# Reading a Nanobody Interface, One Replacement at a Time

The target is a DUF6036 domain-containing protein from Spirosoma.

Target sequence: MNIADDEVLSLLKSLNRYKVQFLLVGGMAGVVHGHIRTTQDMDLWLKSDAETKASLILALKENNVVGADYLKDVPLLFGLTTVAVGKYGFTLDMGYQLKAFRDVDFEACYERAIDIVFDEVPFKVIQLNDLITEKLATGRPKYLNDVDELIKIKKDRNAD

Starting nanobody sequence: EVQLVESGGGLVQPGGSLRLSCTASGMLPNIVSMGWYRQAPGNQRELAATINNAGFIIYADSVKGRFTISRDKNTVYLQMNSLKPEDTAVYYCHLEIKDRSGERLNYWGQGTQVTVSS

Structure prediction before any mutation:
């Protein structure tokens, strides 16, 4: 999925308007860091508190997520809290923690996260080293190929 | 082969503006990113701004809100507003491509001097 999709931008604008604290992670975060691949999924690591969830639900409701209110009764867990966003339905997955990072690690990762602008919309993306750490901890074969590519990107930037 | 042609550097007073441009030519099958790095005397080269093939932009903290990067096909621009003496550096255009074999190749411009002085 191209990040240039109007539905992805609309969601990002809503998340910013409601001041939802999140980090873009997963395959789309790899694209941000220069990995060339197609992805149709968006993965968001959220701050684990009730205020953030309430704001998230508001952002989802204005972006055509049917049943967004259901999320208030469940914890956000990657792989289990997946919703379709928008009229054409890109997939959003959400969670309070990753394989390599617990909810208590969110603030530190958020502070070192990369500030990105896409079509004038700002948001934060997990730092490259943290993304590599997470993909290694997941241990899935497709993520090991991603790790190899991300390591090449890091090396090619010499000055880093 | 691949060539980068830079323009737009110069001398400007603090608070002034400059616009850098860089055009890439040659065999460019998959542009991964284009951007600007800068190097002041005695310092390491550092990122100023970059834009990748999906349209994601990264700015260095020191230039946020003052510099704007944009891209039109094979040309990248850096609009530099509210310039400070600390922005004085040689600015290098950077191009990353992925060739047909999947190799990532990096190209650098020859650099253009930006001097911010009263």
């Amino acid at each position: 999925m191209n990040i240039a999709d109007d539905e992805v931008l609309s969601l990002l604008k809503s998340l910013n308007r409601y001041k939802v604290q999140f980090l873009l992670v997963g395959g789309m975060a790899g694209v941000v860091h220069g990995h060339i691949r197609t992805t149709q999924d968006m993965d968001l690591w959220l701050k684990s508190d009730a205020e953030t969830k309430a704001s998230l639900i508001l952002a989802l409701k204005e972006n055509n997520v049917v049943g967004a209110d259901y999320l208030k009764d469940v914890p956000l867990l990657f792989g289990l809290t997946t919703v379709a966003v928008g009229k054409y339905g890109f997939t959003l997955d959400m969670g309070y923690q990753l394989k390599a990072f617990r909810d208590v690690d969110f603030e530190a990762c958020y502070e070192r996260a990369i500030d990105i602008v896409f079509d004038e919309v700002p948001f934060k993306v997990i730092q490259l080293n943290d993304l590599i750490t997470e993909k290694l901890a997941t241990g899935r074969p497709k993520y090991l190929n991603d790790v190899d590519e991300l390591i090449k990107i890091k090396k090619d930037r010499n000055a880093d | 082969e691949v060539q980068l042609v830079e323009s737009g550097g110069g001398l400007v007073q603090p608070g002034g503006s400059l616009r850098l441009s860089c055009t890439a030519s040659g065999m460019l099958p998959n542009i991964v990113s284009m951007g600007w790095y800068r190097q002041a005397p005695g310092n390491q080269r550092e990122l100023a701004a970059t834009i990748n093939n999906a349209g994601f932009i990264i700015y260095a903290d020191s230039v946020k809100g003052r510099f704007t990067i944009s891209r039109d096909k094979n040309t990248v621009y850096l609009q530099m507003n509210s310039l400070k003496p600390e922005d004085t550096a040689v600015y290098y255009c950077h191009l990353e491509i992925k060739d047909r074999s999947g190799e990532r190749l990096n190209y650098w411009g020859q650099g253009t001097q930006v001097t911010v002085s009263s």

Every structure and every binding outcome described here is computed, not measured. Residues are numbered sequentially along each chain as shown.

## 1. I97A and R104Y

For predicted binding to the target, is the I97A, R104Y variant an upgrade or a downgrade?

A downgrade, and a large one in the prediction, so the starting design remains the parent. Both positions lie in CDR3. In the parent, I97 has no lasting contact with the target, while R104 is busy: its side chain hydrogen-bonds to the backbone of the target's G34, forms a salt bridge with E149 and packs against I153. With the replacements in place, the model no longer settles on a reliable binding arrangement. Tyrosine has no positive charge to pair with E149, which may contribute, but the two replacements are not separated.

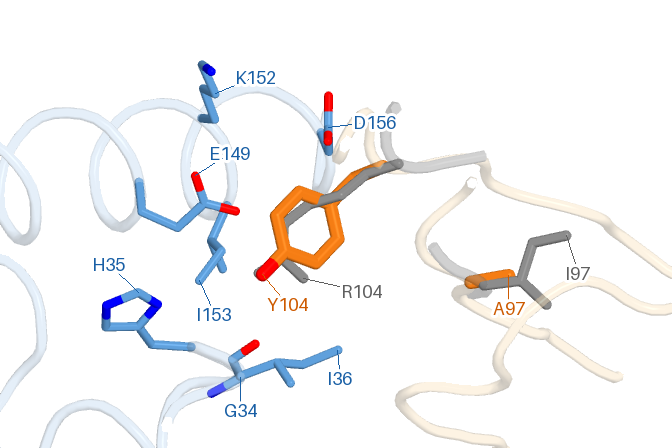
R104Y and I97A laid onto the parent's pose, near target residues G34, E149 and I153, with the old side chains gray, the new ones orange and the target blue. Dashes in these pictures mark polar contacts in a single prediction; some don't hold up in repeat predictions, and the text doesn't count them.

## 2. F56Y and I58F

Classify the F56Y, I58F variant as affinity-enhancing, affinity-reducing, or neutral toward the target, as predicted.

Affinity-reducing, by a large predicted margin; the parent is unchanged. Both residues belong to CDR2. F56 sits among V31 and V32 of a target helix and I116, F118 and F123 of its strands, an entirely hydrophobic set of neighbors. I58 packs against I114 and I116. The variant gives no dependable modelled complex. Tyrosine's hydroxyl puts a polar group into greasy surroundings, a plausible cost, though the bulkier ring at 58 could matter just as much.

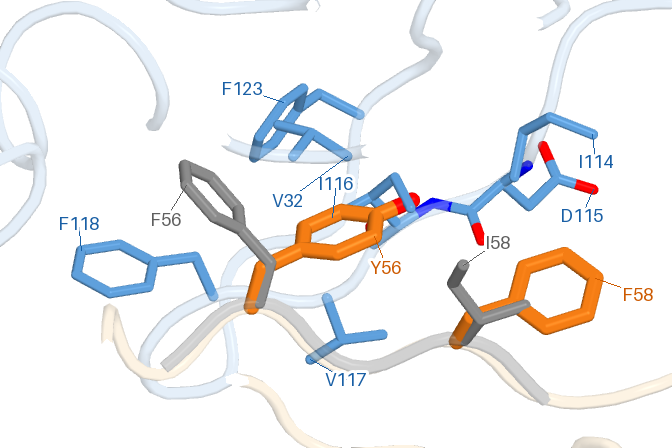
F56Y and I58F laid onto the parent's pose, near target residues V32, I114, I116, F118 and F123.

## 3. N52Q and I57M

Relative to the parent, is the N52Q, I57M variant predicted to be a tighter or a looser binder of the target?

Looser, and by a lot in the prediction, so it is not carried forward. In the parent's CDR2, the side chain of N52 hydrogen-bonds to the backbone of the target's V31 and V32. Next along, I57 pairs backbone to backbone with V117 and also packs on it. None of this can be placed with confidence in the variant. Glutamine carries the same amide as asparagine but on a longer chain, so it may not reach the same spot as neatly; the effect of methionine cannot be told apart from it.

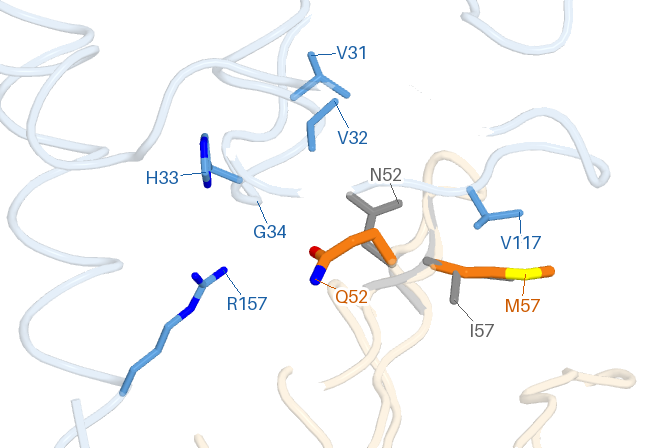
I57M and N52Q laid onto the parent's pose, near target residues V31, V32 and V117.

## 4. G55R and F56Y

Please excuse the basic question, but what do G55R and F56Y together do to predicted affinity for the target?

They reduce it, again by a large predicted margin, and the parent stays. G55, in CDR2, only grazes the target's V117 and F118, while its neighbor F56 fills the hydrophobic space between V31, V32, I116, F118 and F123. The modelled complex loses its definition once both are replaced. Arginine is long and charged where glycine has no side chain at all, so crowding beside V117 and F118 is a reasonable suspicion. F56Y has now appeared in two poorly ranked variants, but never alone.

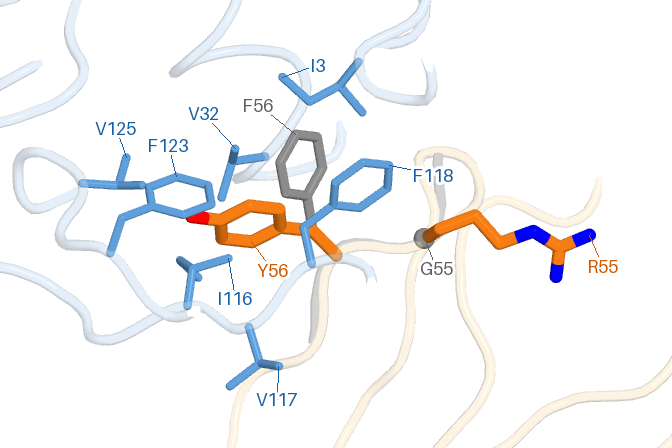
F56Y and G55R laid onto the parent's pose, near target residues V32, I116, V117, F118 and F123.

## 5. G55A and R104T

Is the G55A, R104T variant a predicted upgrade or a downgrade for binding to the target?

A downgrade, predicted to be large; the parent holds its place. Alanine is the smallest possible step up from glycine at 55, a position that has only marginal contact with V117 and F118. The change at 104 is more drastic. R104 bonds to the backbone of G34, pairs with E149 and packs on I153, and no trustworthy pose shows threonine doing any of it. Threonine is short and uncharged, so it cannot replace the salt bridge, which probably hurts. G55A may still share the blame.

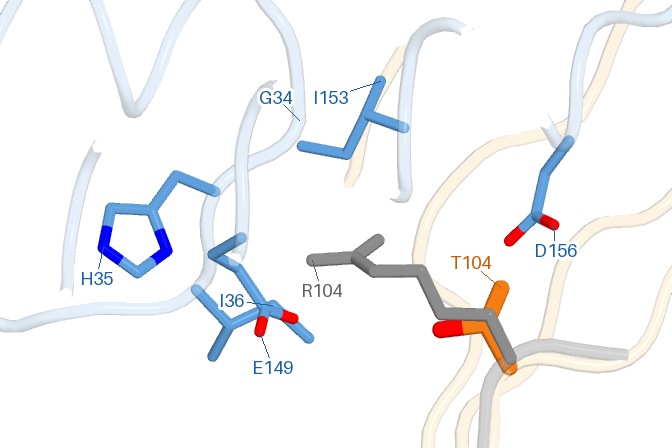
R104T laid onto the parent's pose, near target residues G34, E149, I153 and D156.

## 6. N53Y, K98L and D99T

Classify the N53Y, K98L, D99T variant as affinity-enhancing, affinity-reducing, or neutral toward the target, as predicted.

Affinity-enhancing, a plain predicted gain, and this variant becomes the new parent. In CDR2, N53 has no steady contact, whereas Y53 packs on V31, H35 and I36 and its side chain hydrogen-bonds to the backbone of H35 and R37. In CDR3, L98 keeps the packing on I36 but gives up lysine's salt bridge with E149. Position 99 touches nothing consistently before or after, and I58 loses its packing on I114. The large, partly polar ring at 53 is the likeliest source of the gain, since it supplies the only new contacts, but the three replacements arrive together.

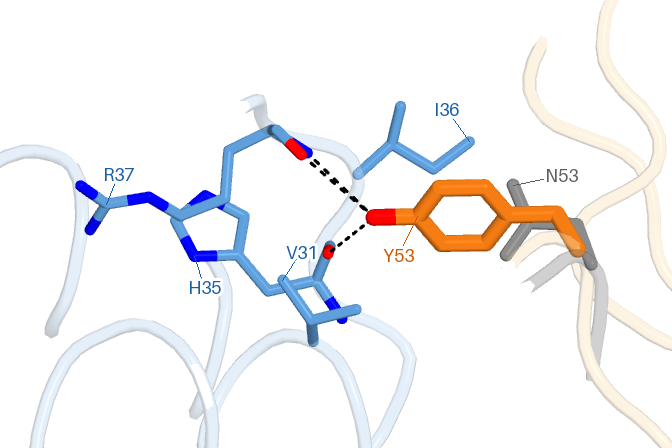
N53Y near target residues V31, H35, I36 and R37.

## 7. V32R and L98Y

Relative to the parent, is the V32R, L98Y variant predicted to be a tighter or a looser binder of the target?

Looser, by a plain rather than a large predicted step, so the parent keeps L98 and V32. Here the modelled complex still holds together. In CDR1, V32 packs on G34 and I36; R32 stays on I36 and its side chain hydrogen-bonds to the backbone of G34. Y98 packs on I36 just as L98 does. Elsewhere, R104 gains a salt bridge with D156 but loses its own bond to the backbone of G34, and Y53 no longer packs on H35. Perhaps the bulky, charged R32 disturbs these neighbors, so that new contacts merely replace old ones.

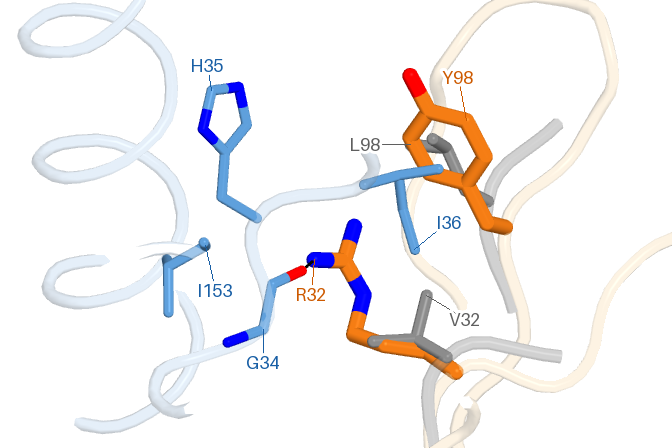
V32R and L98Y near target residues G34, H35, I36 and I153.

## 8. F56L and L98F

Please excuse another basic question, but what do F56L and L98F together do to predicted affinity for the target?

They reduce it greatly in the prediction, and the parent is kept. F56 is the CDR2 ring surrounded by V31, V32, I116, F118 and F123; L98 packs on I36 from CDR3. No firm arrangement emerges for the variant. Leucine is hydrophobic, so polarity is not the objection this time. It is smaller than phenylalanine and has no aromatic ring, and it may leave the space around F118 and F123 underfilled. The larger ring at 98 is an untested alternative explanation.

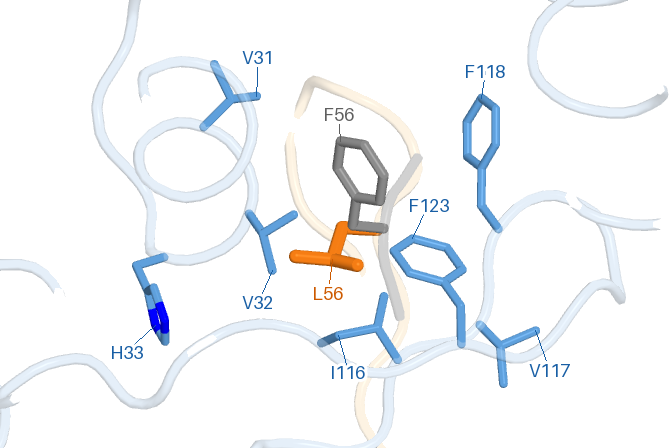
F56L laid onto the parent's pose, near target residues V31, V32, I116, F118 and F123.

## 9. Y53F and I57M

Is the Y53F, I57M variant an upgrade or a downgrade in predicted binding to the target?

A downgrade, with a large predicted loss; nothing is carried forward. Y53 packs on V31, H35 and I36 and bonds through its side chain to the backbone of H35 and R37. I57 packs on V117 and pairs with it backbone to backbone. The variant has no well-defined pose to compare. Phenylalanine keeps the aromatic ring but lacks the hydroxyl, so it cannot make those side-chain hydrogen bonds, a likely part of the loss. I57M is present too, as it is in an earlier poorly ranked variant.

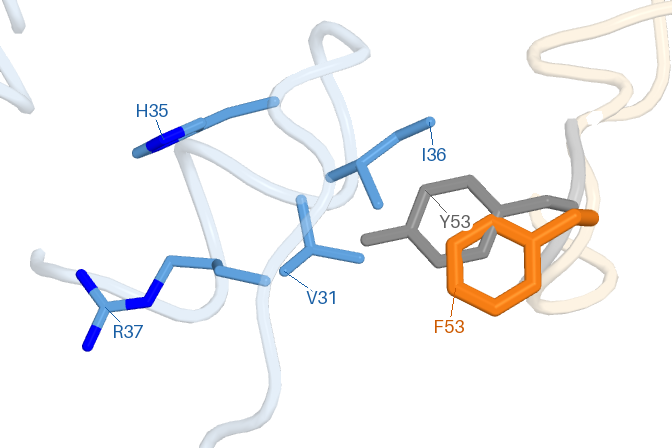
Y53F laid onto the parent's pose, near target residues V31, H35, I36 and R37.

## 10. Y59I, E96K and R104F

Classify the Y59I, E96K, R104F variant as affinity-enhancing, affinity-reducing, or neutral toward the target, as predicted.

Affinity-reducing, by a large predicted margin, and the parent survives. Y59, in CDR2, packs on V117. E96, in CDR3, lies near the target's D156, a pairing of like charges that lysine might be expected to relieve. R104 bonds to the backbone of G34, bridges to E149 and packs on I153 and D156. The model finds no convincing complex for the variant. Phenylalanine can offer neither charge nor side-chain hydrogen bonds at 104, which may outweigh any relief at 96, though Y59I is also in play.

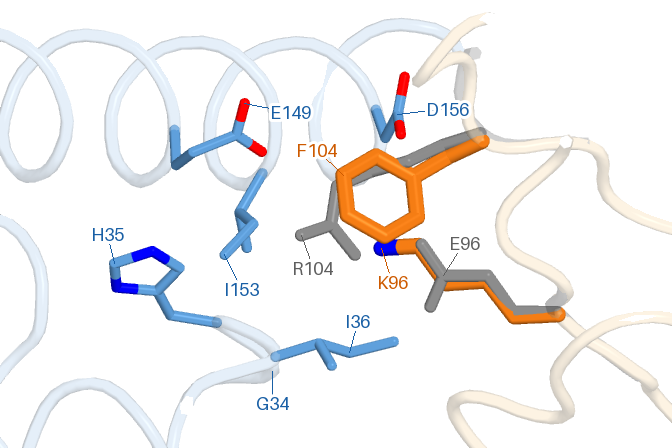
R104F and E96K laid onto the parent's pose, near target residues G34, E149, I153 and D156.

## 11. N30E, A54K and G102D

Relative to the parent, is the N30E, A54K, G102D variant predicted to be a tighter or a looser binder of the target?

Looser, with a large predicted drop, so the parent is unaltered. One replacement falls in each CDR, and all three start from light contacts: N30 with I36, A54 with V31 and F118, G102 with K152. The variant's pose is unreliable, and such minor contacts do not readily explain so large a loss. One possibility is that charged side chains at 30 and 54 sit poorly beside hydrophobic target residues. Aspartate near K152 at least has the opposite charge.

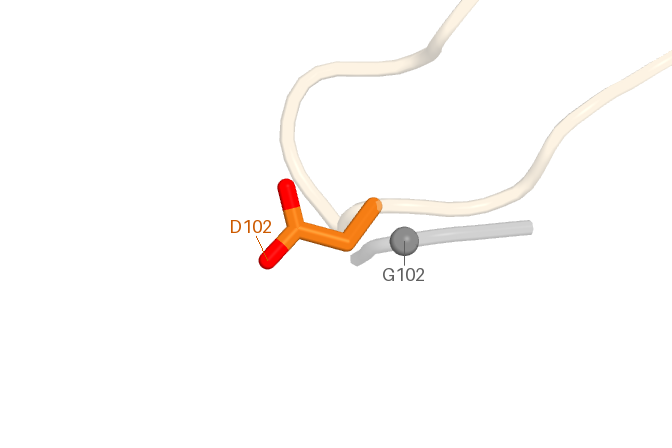
G102D laid onto the parent's pose, with no target residue close enough to be drawn.

## 12. Y53E and R104S

Please excuse the basic question, but what do Y53E and R104S together do to predicted affinity for the target?

They reduce it, and the predicted loss is large; the parent remains. Both positions are well used. Y53 covers V31, H35 and I36 while bonding to the backbone of H35 and R37, and R104 links G34, E149, I153 and D156. Once both are replaced, the predicted complex is too uncertain to read contacts from. Glutamate has no ring to lay against the hydrophobic residues, and serine is too short and has no charge for E149. Either loss could be enough, or both may be needed.

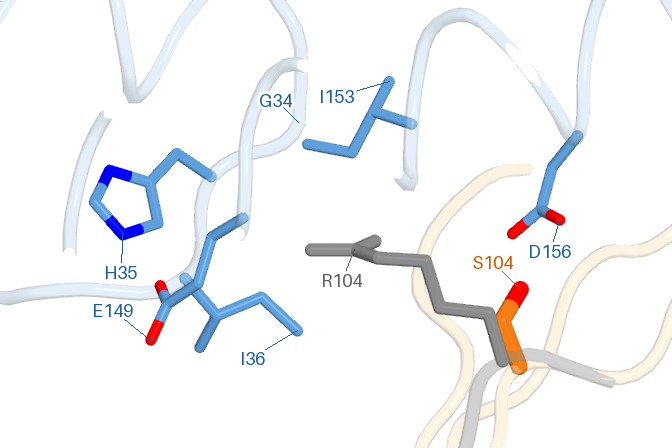
R104S near target residues G34, E149, I153 and D156.

## 13. Y53E and F56L

Is the Y53E, F56L variant a predicted upgrade or a downgrade for binding to the target?

A downgrade, large in the prediction, leaving the parent in place. This variant removes two aromatic rings from CDR2 at once. Y53 lies over V31, H35 and I36, and F56 is enclosed by V31, V32, I116, F118 and F123. Without them the modelled partners have no settled arrangement. The loss of aromatic surface is a reasonable explanation, and both replacements have already appeared in other poorly ranked variants, though always in company.

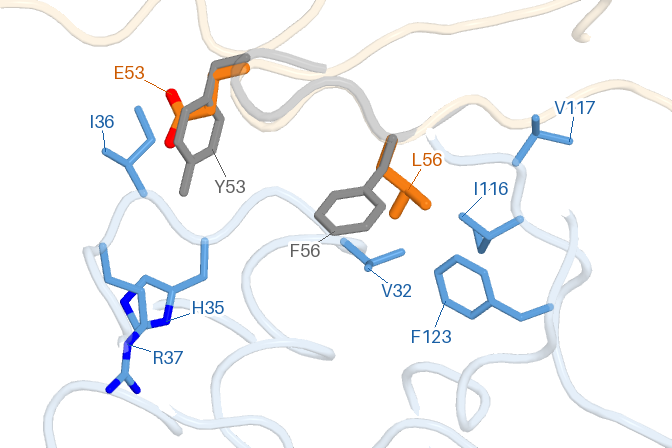
F56L and Y53E laid onto the parent's pose, near target residues V32, H35, I36, I116 and F123.

## 14. Y53N and R104Y

Classify the Y53N, R104Y variant as affinity-enhancing, affinity-reducing, or neutral toward the target, as predicted.

Affinity-reducing, by a large predicted margin, so the parent is retained. N53 is the starting residue, which made no steady contact, so the packing on V31, H35 and I36 and the bonds to the backbone of H35 and R37 are probably forfeited. At 104, arginine's salt bridge with E149 is given up as well. No secure pose remains. The starting design tolerates N53 alongside R104, so the combination may be the trouble: too little anchoring is left when both residues change.

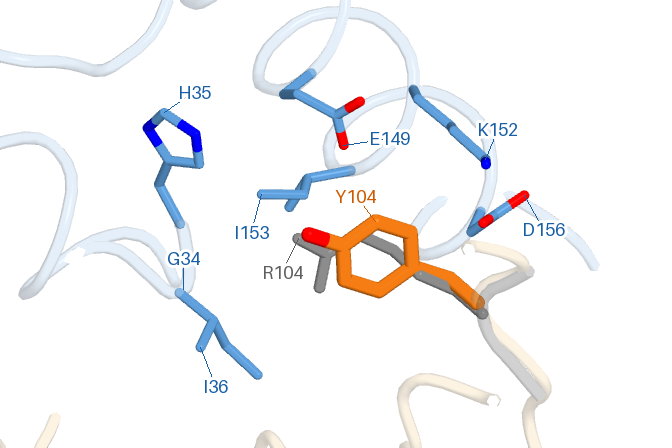
R104Y near target residues G34, E149, K152, I153 and D156.

## 15. L98K and R104Y

Relative to the parent, is the L98K, R104Y variant predicted to be a tighter or a looser binder of the target?

Tighter, a plain predicted gain, and this variant becomes the parent. K98 packs on I36, as leucine did, and adds a salt bridge with E149. Y104 gives up arginine's bond to the backbone of G34 and its salt bridge, but hydrogen-bonds to E149 and packs on K152, I153 and D156. E96 also gains a salt bridge with R157 and N106 a hydrogen bond to D156, while V32 loses its packing on I36. Lysine may take over the charge pairing that arginine leaves behind. That cannot be the whole story, because the first variant also combined K98 with Y104; it lacked Y53, however, and carried I97A.

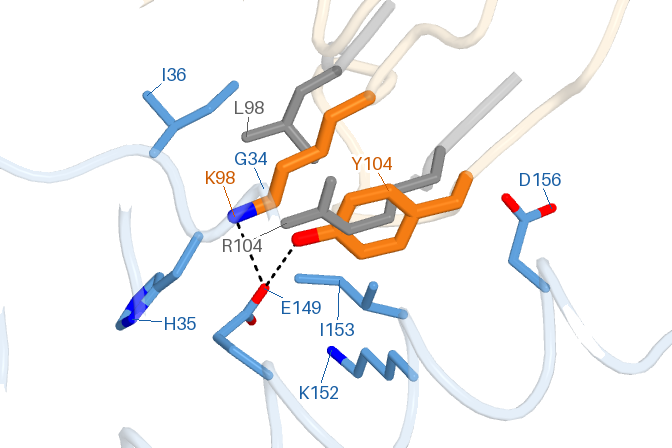
R104Y and L98K near target residues G34, I36, E149, K152, I153 and D156.

## 16. T99D and E103R

Please excuse the basic question, but what do T99D and E103R together do to predicted affinity for the target?

They raise it, a plain predicted improvement, and the variant becomes the parent. Both positions are in CDR3, and neither has a steady target contact before or after. D99 restores the starting residue, while R103 exchanges a negative charge for a positive one. The contacts do not explain the gain, and nothing shows which replacement matters.

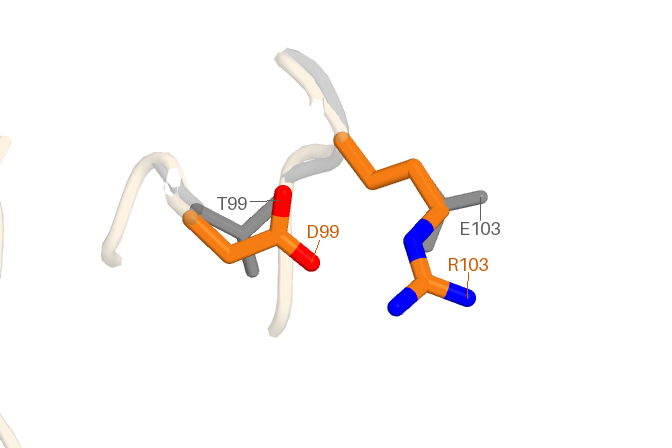
T99D and E103R, with no target residue close enough to be drawn.

## 17. N52G, G55L and G102P

Is the N52G, G55L, G102P variant an upgrade or a downgrade in predicted binding to the target?

A downgrade, and a large one by prediction; the parent stands. N52 uses its side chain to bond to the backbone of V31 and V32, G55 skims V117 and F118, and G102 lies lightly against K152. The variant has no credible modelled pose. Glycine has no side chain with which to make N52's hydrogen bonds, a probable loss, but leucine at 55 and rigid proline at 102 may add to the damage.

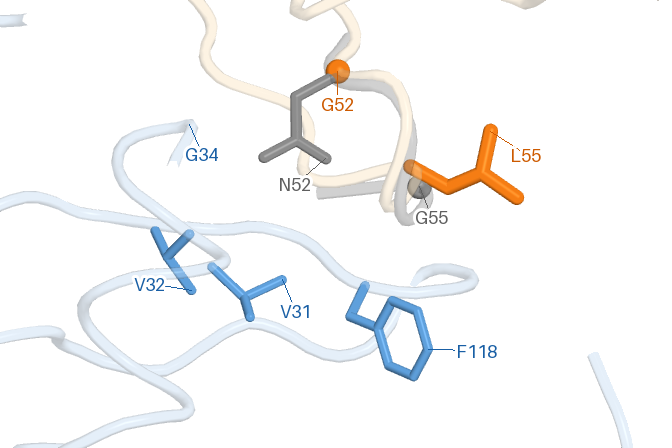
N52G and G55L laid onto the parent's pose, near target residues V31, V32, G34 and F118.

## The best design

The overall best is the variant that introduced T99D and E103R. It is predicted to be far better than the starting design, with a confidently modelled interface. Because K98 and D99 both returned to their starting identities, it differs from the start only by N53Y, E103R and R104Y.

Final sequence: EVQLVESGGGLVQPGGSLRLSCTASGMLPNIVSMGWYRQAPGNQRELAATINYAGFIIYADSVKGRFTISRDKNTVYLQMNSLKPEDTAVYYCHLEIKDRSGRYLNYWGQGTQVTVSS

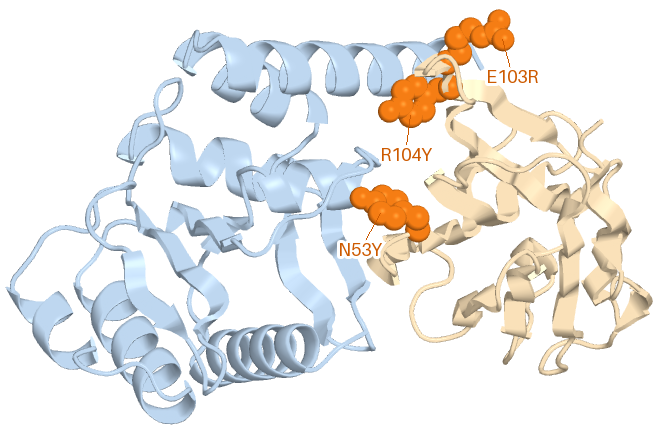
The whole final complex, with the target pale blue, the binder pale orange and the side chains that differ from the start shown as orange spheres.

## What this target wants from a binder

The predictions favor a CDR2 that buries hydrophobic and aromatic side chains against the target's V31–V32 helix and its neighboring strands. Phenylalanine at 56 is the center of this: every variant with tyrosine or leucine there ranks far worse, always alongside another replacement. Beside it, isoleucine at 57 and 58 and tyrosine at 59 add packing, and asparagine at 52 supplies hydrogen bonds to the helix backbone. Glycine at 55 is best left alone, since arginine, alanine and leucine all occur in poorly ranked variants.

Position 53 favors tyrosine, which pairs a ring for V31, H35 and I36 with hydrogen bonds to the loop backbone. Phenylalanine, glutamate and asparagine all accompany large predicted losses when they replace it, though never alone.

CDR3 faces a more charged helix. Lysine at 98 suits both I36 and E149; leucine is workable there but lacks the salt bridge. Position 104 accepts arginine, or tyrosine when Y53 and K98 are both present, while threonine, serine and phenylalanine appear only in variants that rank far worse. Glutamate at 96 can pair with R157 despite lying near D156.

What the predictions advise against is polarity or lost bulk at 56, added side chains at 55, and new charges at lightly touching positions such as 30 and 54. Most of these warnings come from combined replacements, so they are strong hints, not isolated effects. The gain from T99D and E103R is a reminder that contacts alone do not account for everything.